The target was a cupin domain-containing protein from Polynucleobacter.

Target sequence: MPIDRTTFETLLKEEGFPEPVLVECEAGGLGPHCHDFEPMALVLDGEIAIQINGKTTIYRSGDVFHLEPNQLHSERYGVEGVRYLASRKRLKRLD

Starting minibinder sequence: NPASLATAAYMLRQIPRMKEQLQASRRRARRRHTDLDAVDLRFDQFHHKLLQADFKVGELIKAGNYAEALARFQRFTARFDRFLAEQ

Backbone model:
């Protein structure tokens, strides 16, 4: 059920994602936005809610979230914030 | 309070300017360095911080907490200026 860091890092390598980095967010969120990279992330602790097209999915410790590049979304962090390991894959220009 | 409204308007005008400055700084950094993945990583991370600051300042303004909004904005601006200077 929950994914540990080793399994997540193996998934990243298999899918061509670069080394992840730690992201720490205090309680709060982000308004609607997108980015040109494709994120894949493992939540370590806390909570992040991601809203896409009016639908909200809540991710907690051990959950993985994955967005398409340029996907419009918004985020809300739990009252304790969130910490997650994030990898950001940019669109392939040489493959 | 007109002074508080002017302060809020000022902060809201600065956010788009900061986004433009960050984009310009990224373009310059990408021209100066060979490891574009490293450049994009640190700029993506800082852009995330900018979006968080924008959100928090916006929420404080909506709540009428202009003093705290300004304090947060000023702390972020110092970090922003330092980040740009280091690129």
């Amino acid at each position: 059920m929950p994914i540990d860091r080793t399994t997540f890092e193996t998934l990243l390598k298999e899918e061509g994602f670069p080394e992840p980095v730690l992201v720490e967010c205090e309680a709060g969120g982000l308004g609607p936005h997108c980015h040109d990279f494709e994120p894949m992330a493992l939540v370590l602790d806390g909570e992040i809610a991601i809203q896409i097209n009016g639908k909200t999915t809540i991710y907690r410790s051990g959950d993985v979230f994955h967005l398409e590049p340029n996907q419009l979304h918004s985020e809300r962090y739990g009252v304790e914030g969130v910490r997650y390991l994030a990898s950001r894959k940019r669109l392939k220009r040489l493959d | 309070n007109p002074a508080s409204l002017a302060t809020a308007a000022y902060m809201l005008r600065q956010i788009p300017r900061m986004k433009e400055q960050l984009q310009a700084s990224r373009r310059r950094a990408r021209r100066r360095h060979t490891d574009l993945d490293a450049v994009d990583l640190r700029f993506d991370q800082f852009h995330h911080k900018l979006l968080q600051a924008d959100f928090k300042v916006g929420e404080l303004i909506k709540a009428g907490n202009y003093a705290e909004a300004l304090a947060r904005f000023q702390r972020f601006t110092a970090r922003f200026d330092r980040f740009l200077a280091e690129q």

All structures and changes in binding described here were computed, not measured.

The first mutant was L51F + R72L. The binder's Leu51 had rested against target Leu30 and His33, and its Arg72 had formed a salt bridge with target Glu26. The pair was predicted to be strongly affinity-reducing, and no reliable complex emerged. The larger ring may have crowded its site, although the two effects could not be separated.

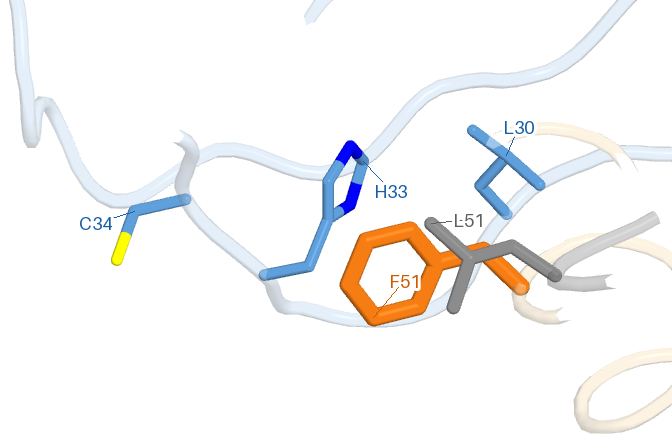
L51F is shown beside target Leu30, His33 and Cys34, with the old side chain gray, the new one orange and target residues blue. Each close-up shows one of several predicted models, with close polar atoms joined by dashes; the text goes by what most predictions agree on, which may be fewer bonds.

In D40N + H48Q, the aspartate had paired with target Arg90, while the histidine had only grazed a patch including target Val23, Tyr77 and Tyr84. Predicted binding outperformed the starting design, and this mutant became the reference for further mutations. Asn40 stayed against Arg90 without the salt bridge, Gln48 hydrogen-bonded to target Tyr84 and Arg88, and binder Gln52 gained packing and a hydrogen bond with Tyr77. This polar network probably outweighed the lost charge pair.

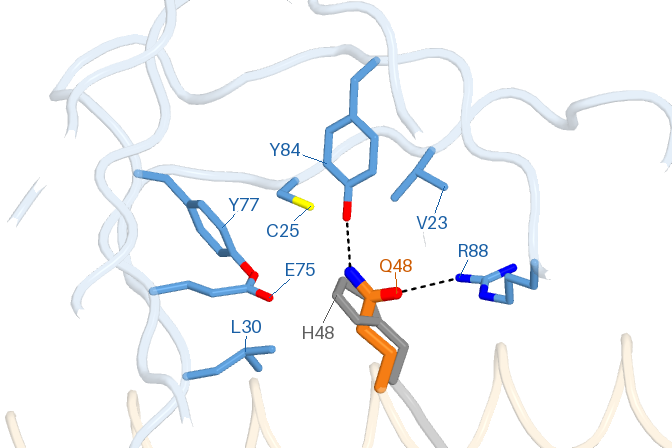
H48Q is shown among target Tyr77, Tyr84 and Arg88.

Q48W + F55H replaced that glutamine and a phenylalanine that lay over target Gly28, Gly29, Leu30 and Arg76. With both applied, predicted binding went down sharply. The binder could not be placed with confidence. Tryptophan was perhaps too bulky for the polar site, and histidine a poor cover for the loop.

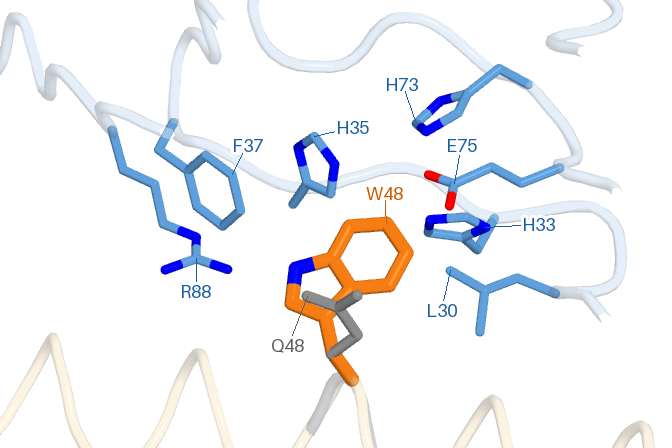
Q48W is overlaid on the reference pose near target His33, Phe37 and Arg88.

Q48L + F55S altered the same hydrogen-bonding glutamine and loop-covering ring. Computed affinity decreased relative to the reference. Leu48 made only glancing contact, while Ser55 hydrogen-bonded to the backbone of target Gly29 and binder Gln45 to target Arg88. These bonds apparently did not repay the losses.

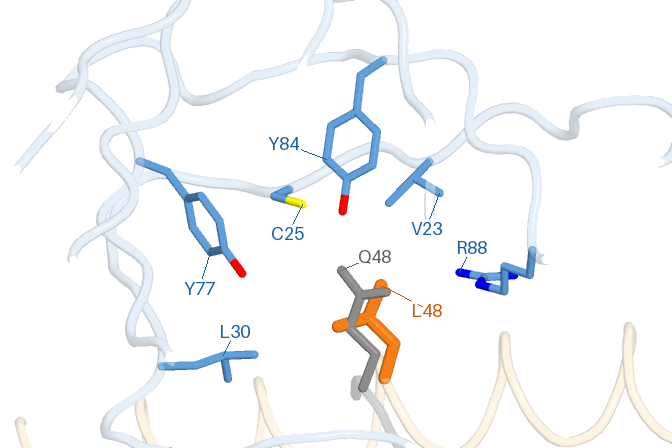
Q48L is shown near target Val23, Leu30, Tyr84 and Arg88.

D37Y + R75E changed residues in the binder's second and third helices, neither in steady contact with the target. The pair was predicted to be affinity-enhancing and was carried forward. Tyr37 settled against target Pro18, while binder Glu75 made no lasting contact. Elsewhere, binder Arg30 engaged target Asp95, and binder Arg72 lost its salt bridge. Aromatic rings pack well on proline, a plausible but unisolated source of the gain.

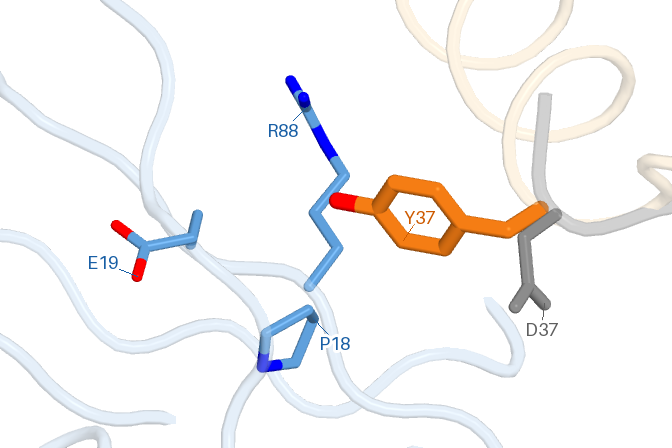
D37Y is shown beside target Pro18, Glu19 and Arg88.

R26Q + Q52T removed a first-helix arginine near the like charge of target Arg90, and the glutamine touching target Leu30 and Tyr77. Modelled binding fell far short of the reference, with no dependable pose. Threonine was probably too short to keep the hydrogen bond to Tyr77, and any relief of repulsion did not compensate.

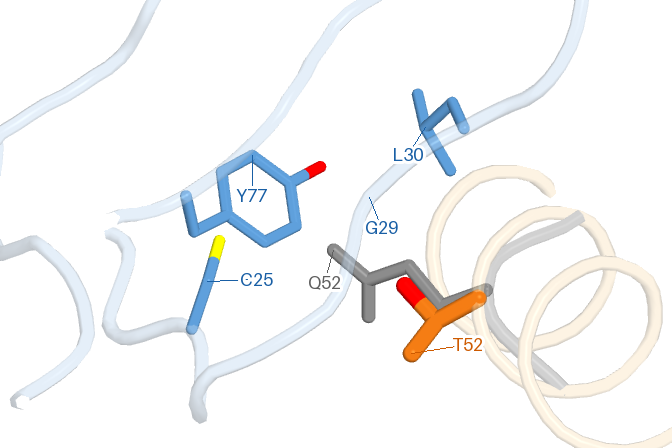
Q52T is overlaid on the reference pose near target Leu30 and Tyr77.

In Q45D + F55I, the glutamine had brushed target Val21 and Arg88, and the phenylalanine had covered the target's glycine-rich loop. When both were replaced, predicted binding dropped steeply, and no convincing complex formed. Branched isoleucine may have been unable to lie flat on the backbone that glycines leave exposed.

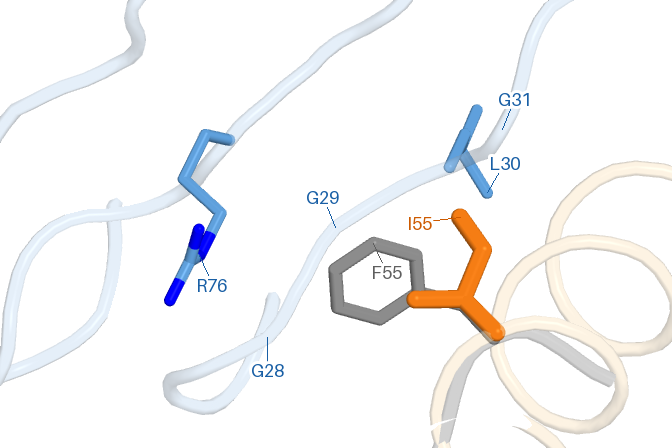
F55I is overlaid on the reference pose near target Gly28, Gly29, Leu30 and Arg76.

R26S + F55L changed the arginine near target Arg90 and the same loop-covering ring. Predicted affinity decreased greatly relative to the reference. Ser26 made no steady contact, and Leu55 kept target Gly29 and Leu30 but lost Gly28 and Arg76. Binder Arg30 also stopped packing against target Asp95. The smaller footprint suggested that hydrophobicity alone was insufficient at position 55.

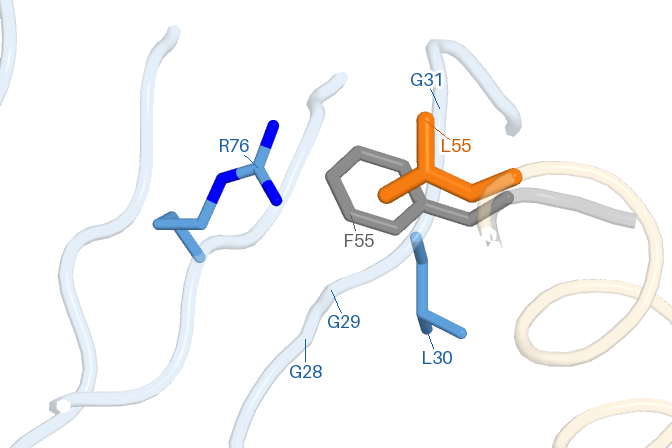
F55L is shown against target Gly28, Gly29, Leu30 and Arg76.

In L41F + Q52I, the leucine had touched target Val21, and the glutamine had hydrogen-bonded to target Tyr77. The change was computed to be strongly affinity-reducing. Phe41 additionally reached target Val23, Ala86 and Arg88, while Ile52 kept its packing without the bond. Binder Asp44 lost contact with Arg88, and binder Arg30 with target Asp95. Broader nonpolar contact seemed a poor exchange for these interactions.

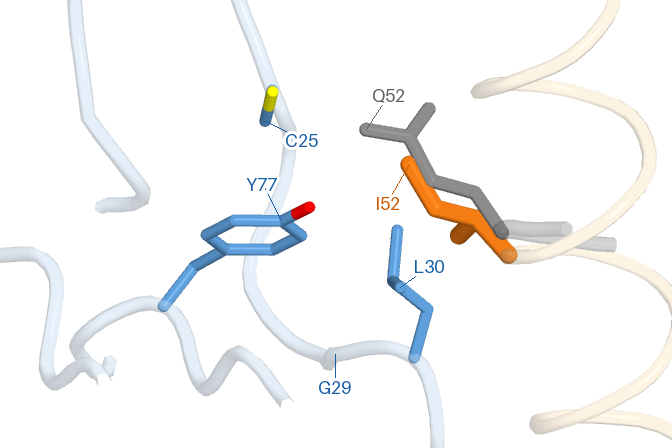
Q52I is shown beside target Leu30 and Tyr77.

R26Y + R30H replaced two first-helix arginines, one near target Arg90 and the other bonded to the backbone of target Asp95. The mutant underperformed the reference in predicted binding. Both new rings leaned on target Leu94, and binder Arg72 regained its salt bridge. The contacts did not clearly explain the decline.

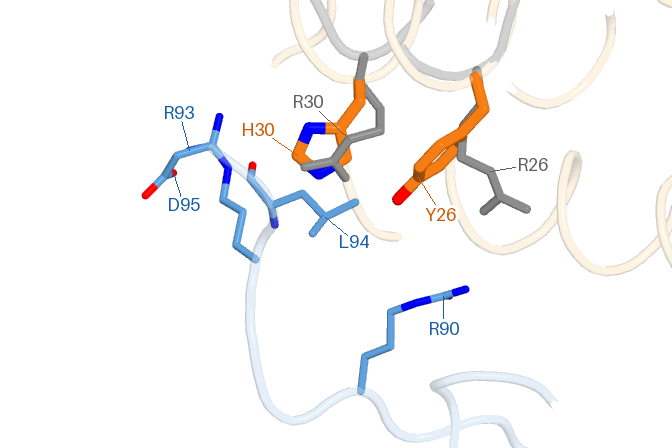
R26Y and R30H are shown near target Arg90, Arg93, Leu94 and Asp95.

L51F + Q52D altered neighbors that both touched target Leu30, the leucine also meeting His33 and the glutamine Tyr77. With these mutations, expected binding went down sharply, and no trustworthy pose was found. Aspartate probably lacked glutamine's reach, and phenylalanine may again have been too large.

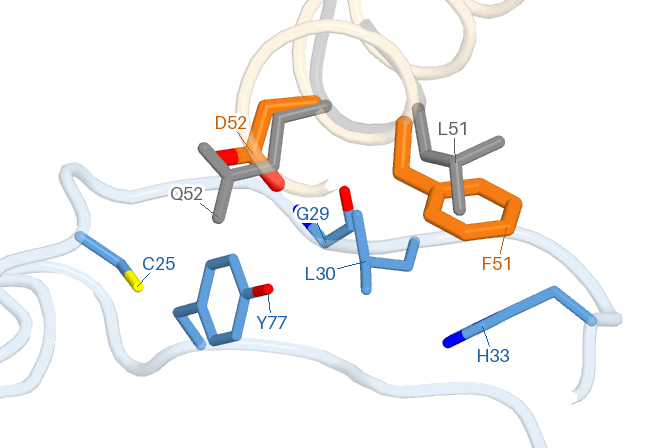
L51F and Q52D are overlaid on the reference pose near target Leu30, His33 and Tyr77.

In D54E + F55Y, the aspartate had no steady partner, and the phenylalanine had spanned the target's glycine-rich loop and Arg76. Predicted affinity increased, making this mutant the new reference. Tyr55 preserved the ring's packing and added a hydrogen bond to Arg76. Glu54 remained unengaged, and binder Arg30 let go of target Asp95. The added hydroxyl was the likeliest benefit, although it was not tested alone.

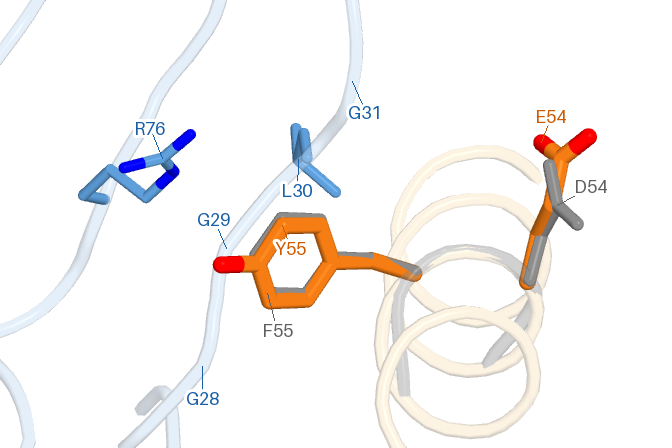
D54E and F55Y are shown with target Gly28, Gly29, Leu30 and Arg76.

Y37W + N40H enlarged the residues lying against target Pro18 and Arg90, respectively. The pair was predicted to be affinity-reducing. Trp37 and His40 kept the same partners, so the contacts left the loss unexplained.

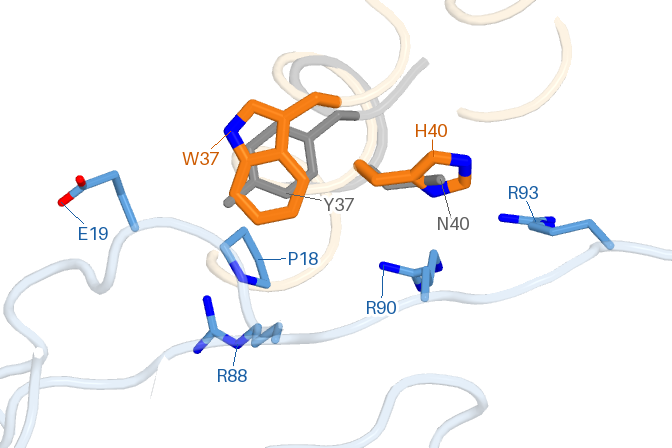
Y37W and N40H are shown near target Pro18 and Arg90.

In R30E + Y37I, the arginine had by now only skimmed target Arg93, and the tyrosine had rested on target Pro18. Modelled binding underperformed the reference. Neither new residue held a contact, and binder Lys56 lost its hydrogen bond to the backbone of target Ala27. Isoleucine presumably could not reach the proline as a ring did.

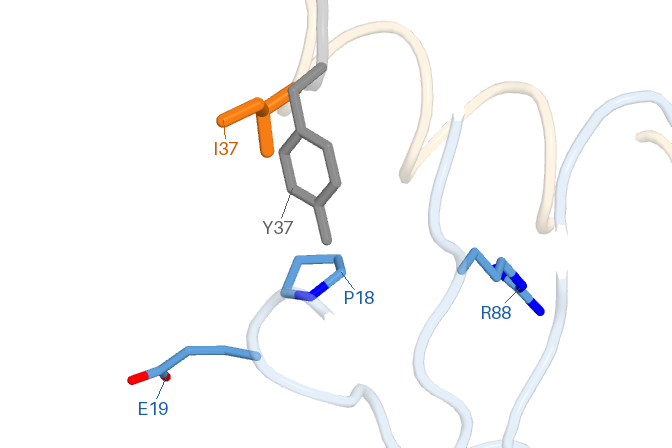
Y37I is shown beside target Pro18, Glu19 and Arg88.

N40E + Q48H replaced the asparagine against target Arg90 and the glutamine bonded to target Tyr84 and Arg88. Once both were applied, predicted binding fell steeply. Glu40 restored a salt bridge to Arg90, but His48 made only faint contacts, and binder Gln52 lost its hold on target Tyr77. This reversal of the earlier exchange suggested that the glutamine network mattered more than the charge pair.

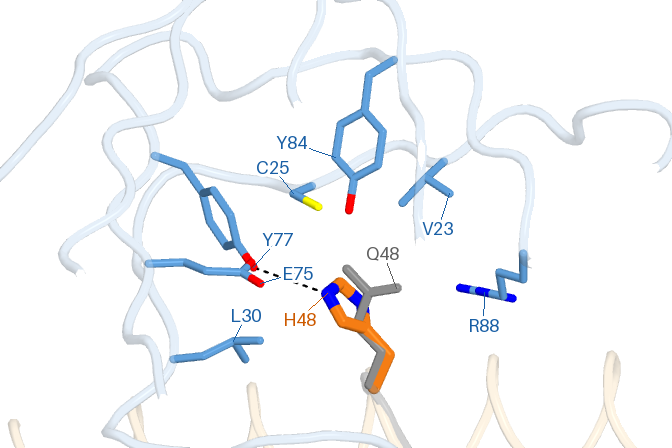
Q48H is shown among target Tyr77, Tyr84 and Arg88.

R30T + Q45S shortened two lightly engaged residues, the arginine near target Arg93 and the glutamine near target Val21 and Arg88. Computed affinity decreased relative to the reference. Thr30 had no stable partner, yet Ser45 hydrogen-bonded to Arg88, and binder Tyr37 to the backbone of target Glu19. These contacts did not account for the result.

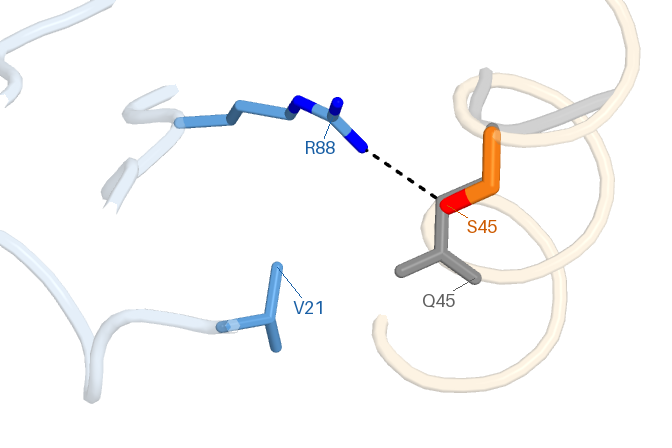
Q45S is shown beside target Val21 and Arg88.

Y55H + K56E changed the tyrosine on the target's glycine-rich loop and Arg76, and the lysine bonded to the backbone of target Ala27. The pair was predicted to be strongly affinity-reducing, and the binder's placement became uncertain. Histidine probably covered the loop less well, and glutamate could not donate a hydrogen bond as lysine had.

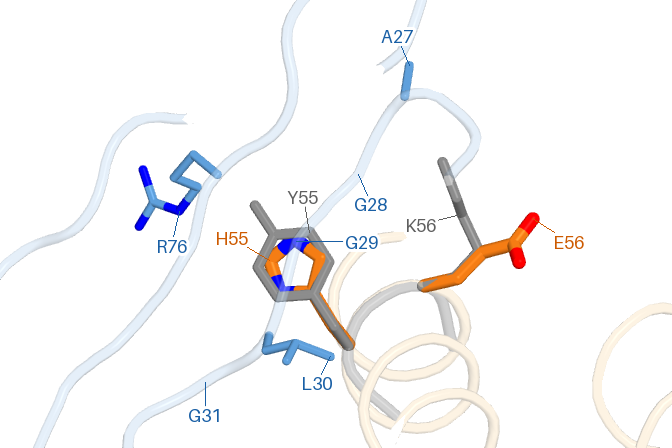
Y55H and K56E are overlaid on the reference pose near target Ala27, Gly28, Gly29 and Arg76.

In Y37I + D44F, the tyrosine had touched target Pro18, while the aspartate had lain against target Phe37 and Arg88 and formed a salt bridge with Arg90. Predicted binding underperformed the reference by a wide margin, with no reliable complex. Replacing a small acid with a bulky ring beside the arginines probably compounded the loss of the ring at position 37.

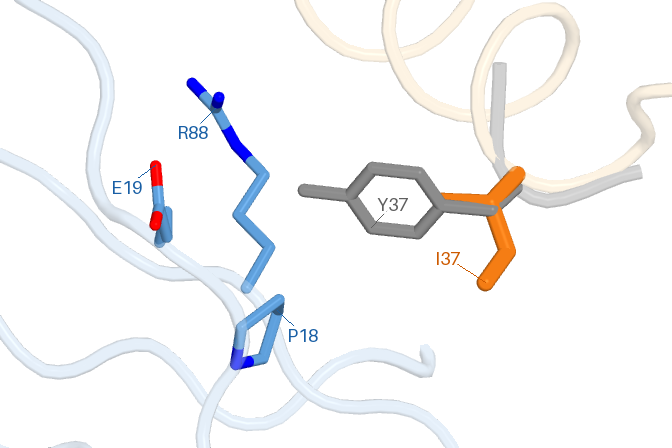
Y37I is overlaid on the reference pose near target Pro18, Glu19 and Arg88.

The best design combined D37Y + D40N + H48Q + D54E + F55Y + R75E. It had a confidently modelled interface and was predicted to bind far better than the starting design.

Final sequence: NPASLATAAYMLRQIPRMKEQLQASRRRARRRHTDLYAVNLRFDQFHQKLLQAEYKVGELIKAGNYAEALARFQEFTARFDRFLAEQ

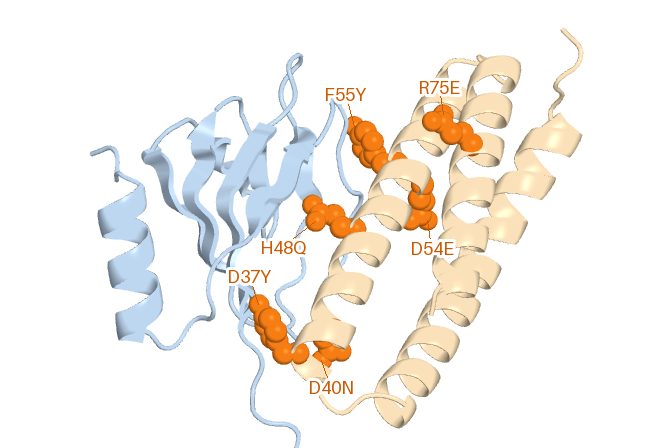
The final complex is shown with the target pale blue, the binder pale orange and the side chains that differ from the start as orange spheres.

The predictions favored an interface carried by the binder's second helix, although paired mutations left each position's role an inference. Glutamines at 48 and 52 supplied hydrogen bonds to target Tyr84, Arg88 and Tyr77. Tyrosine suited position 55, covering the target's glycine-rich loop and bonding to Arg76, and position 37, against target Pro18. Near target Arg90, the favored combination was aspartate at 44 and neutral asparagine at 40. Leucines at 41 and 51 provided compact nonpolar packing, and lysine at 56 a donor for the target's backbone.

The predictions disfavored mutants that replaced either key glutamine, put histidine or a nonaromatic residue at 55, or introduced phenylalanine at 41, 44 or 51. Mutants that replaced the binder's Arg26 or Arg30 also fared worse, for less evident reasons. An added contact did not by itself ensure better predicted binding, particularly when it came at the expense of the glutamine network or the ring over the loop.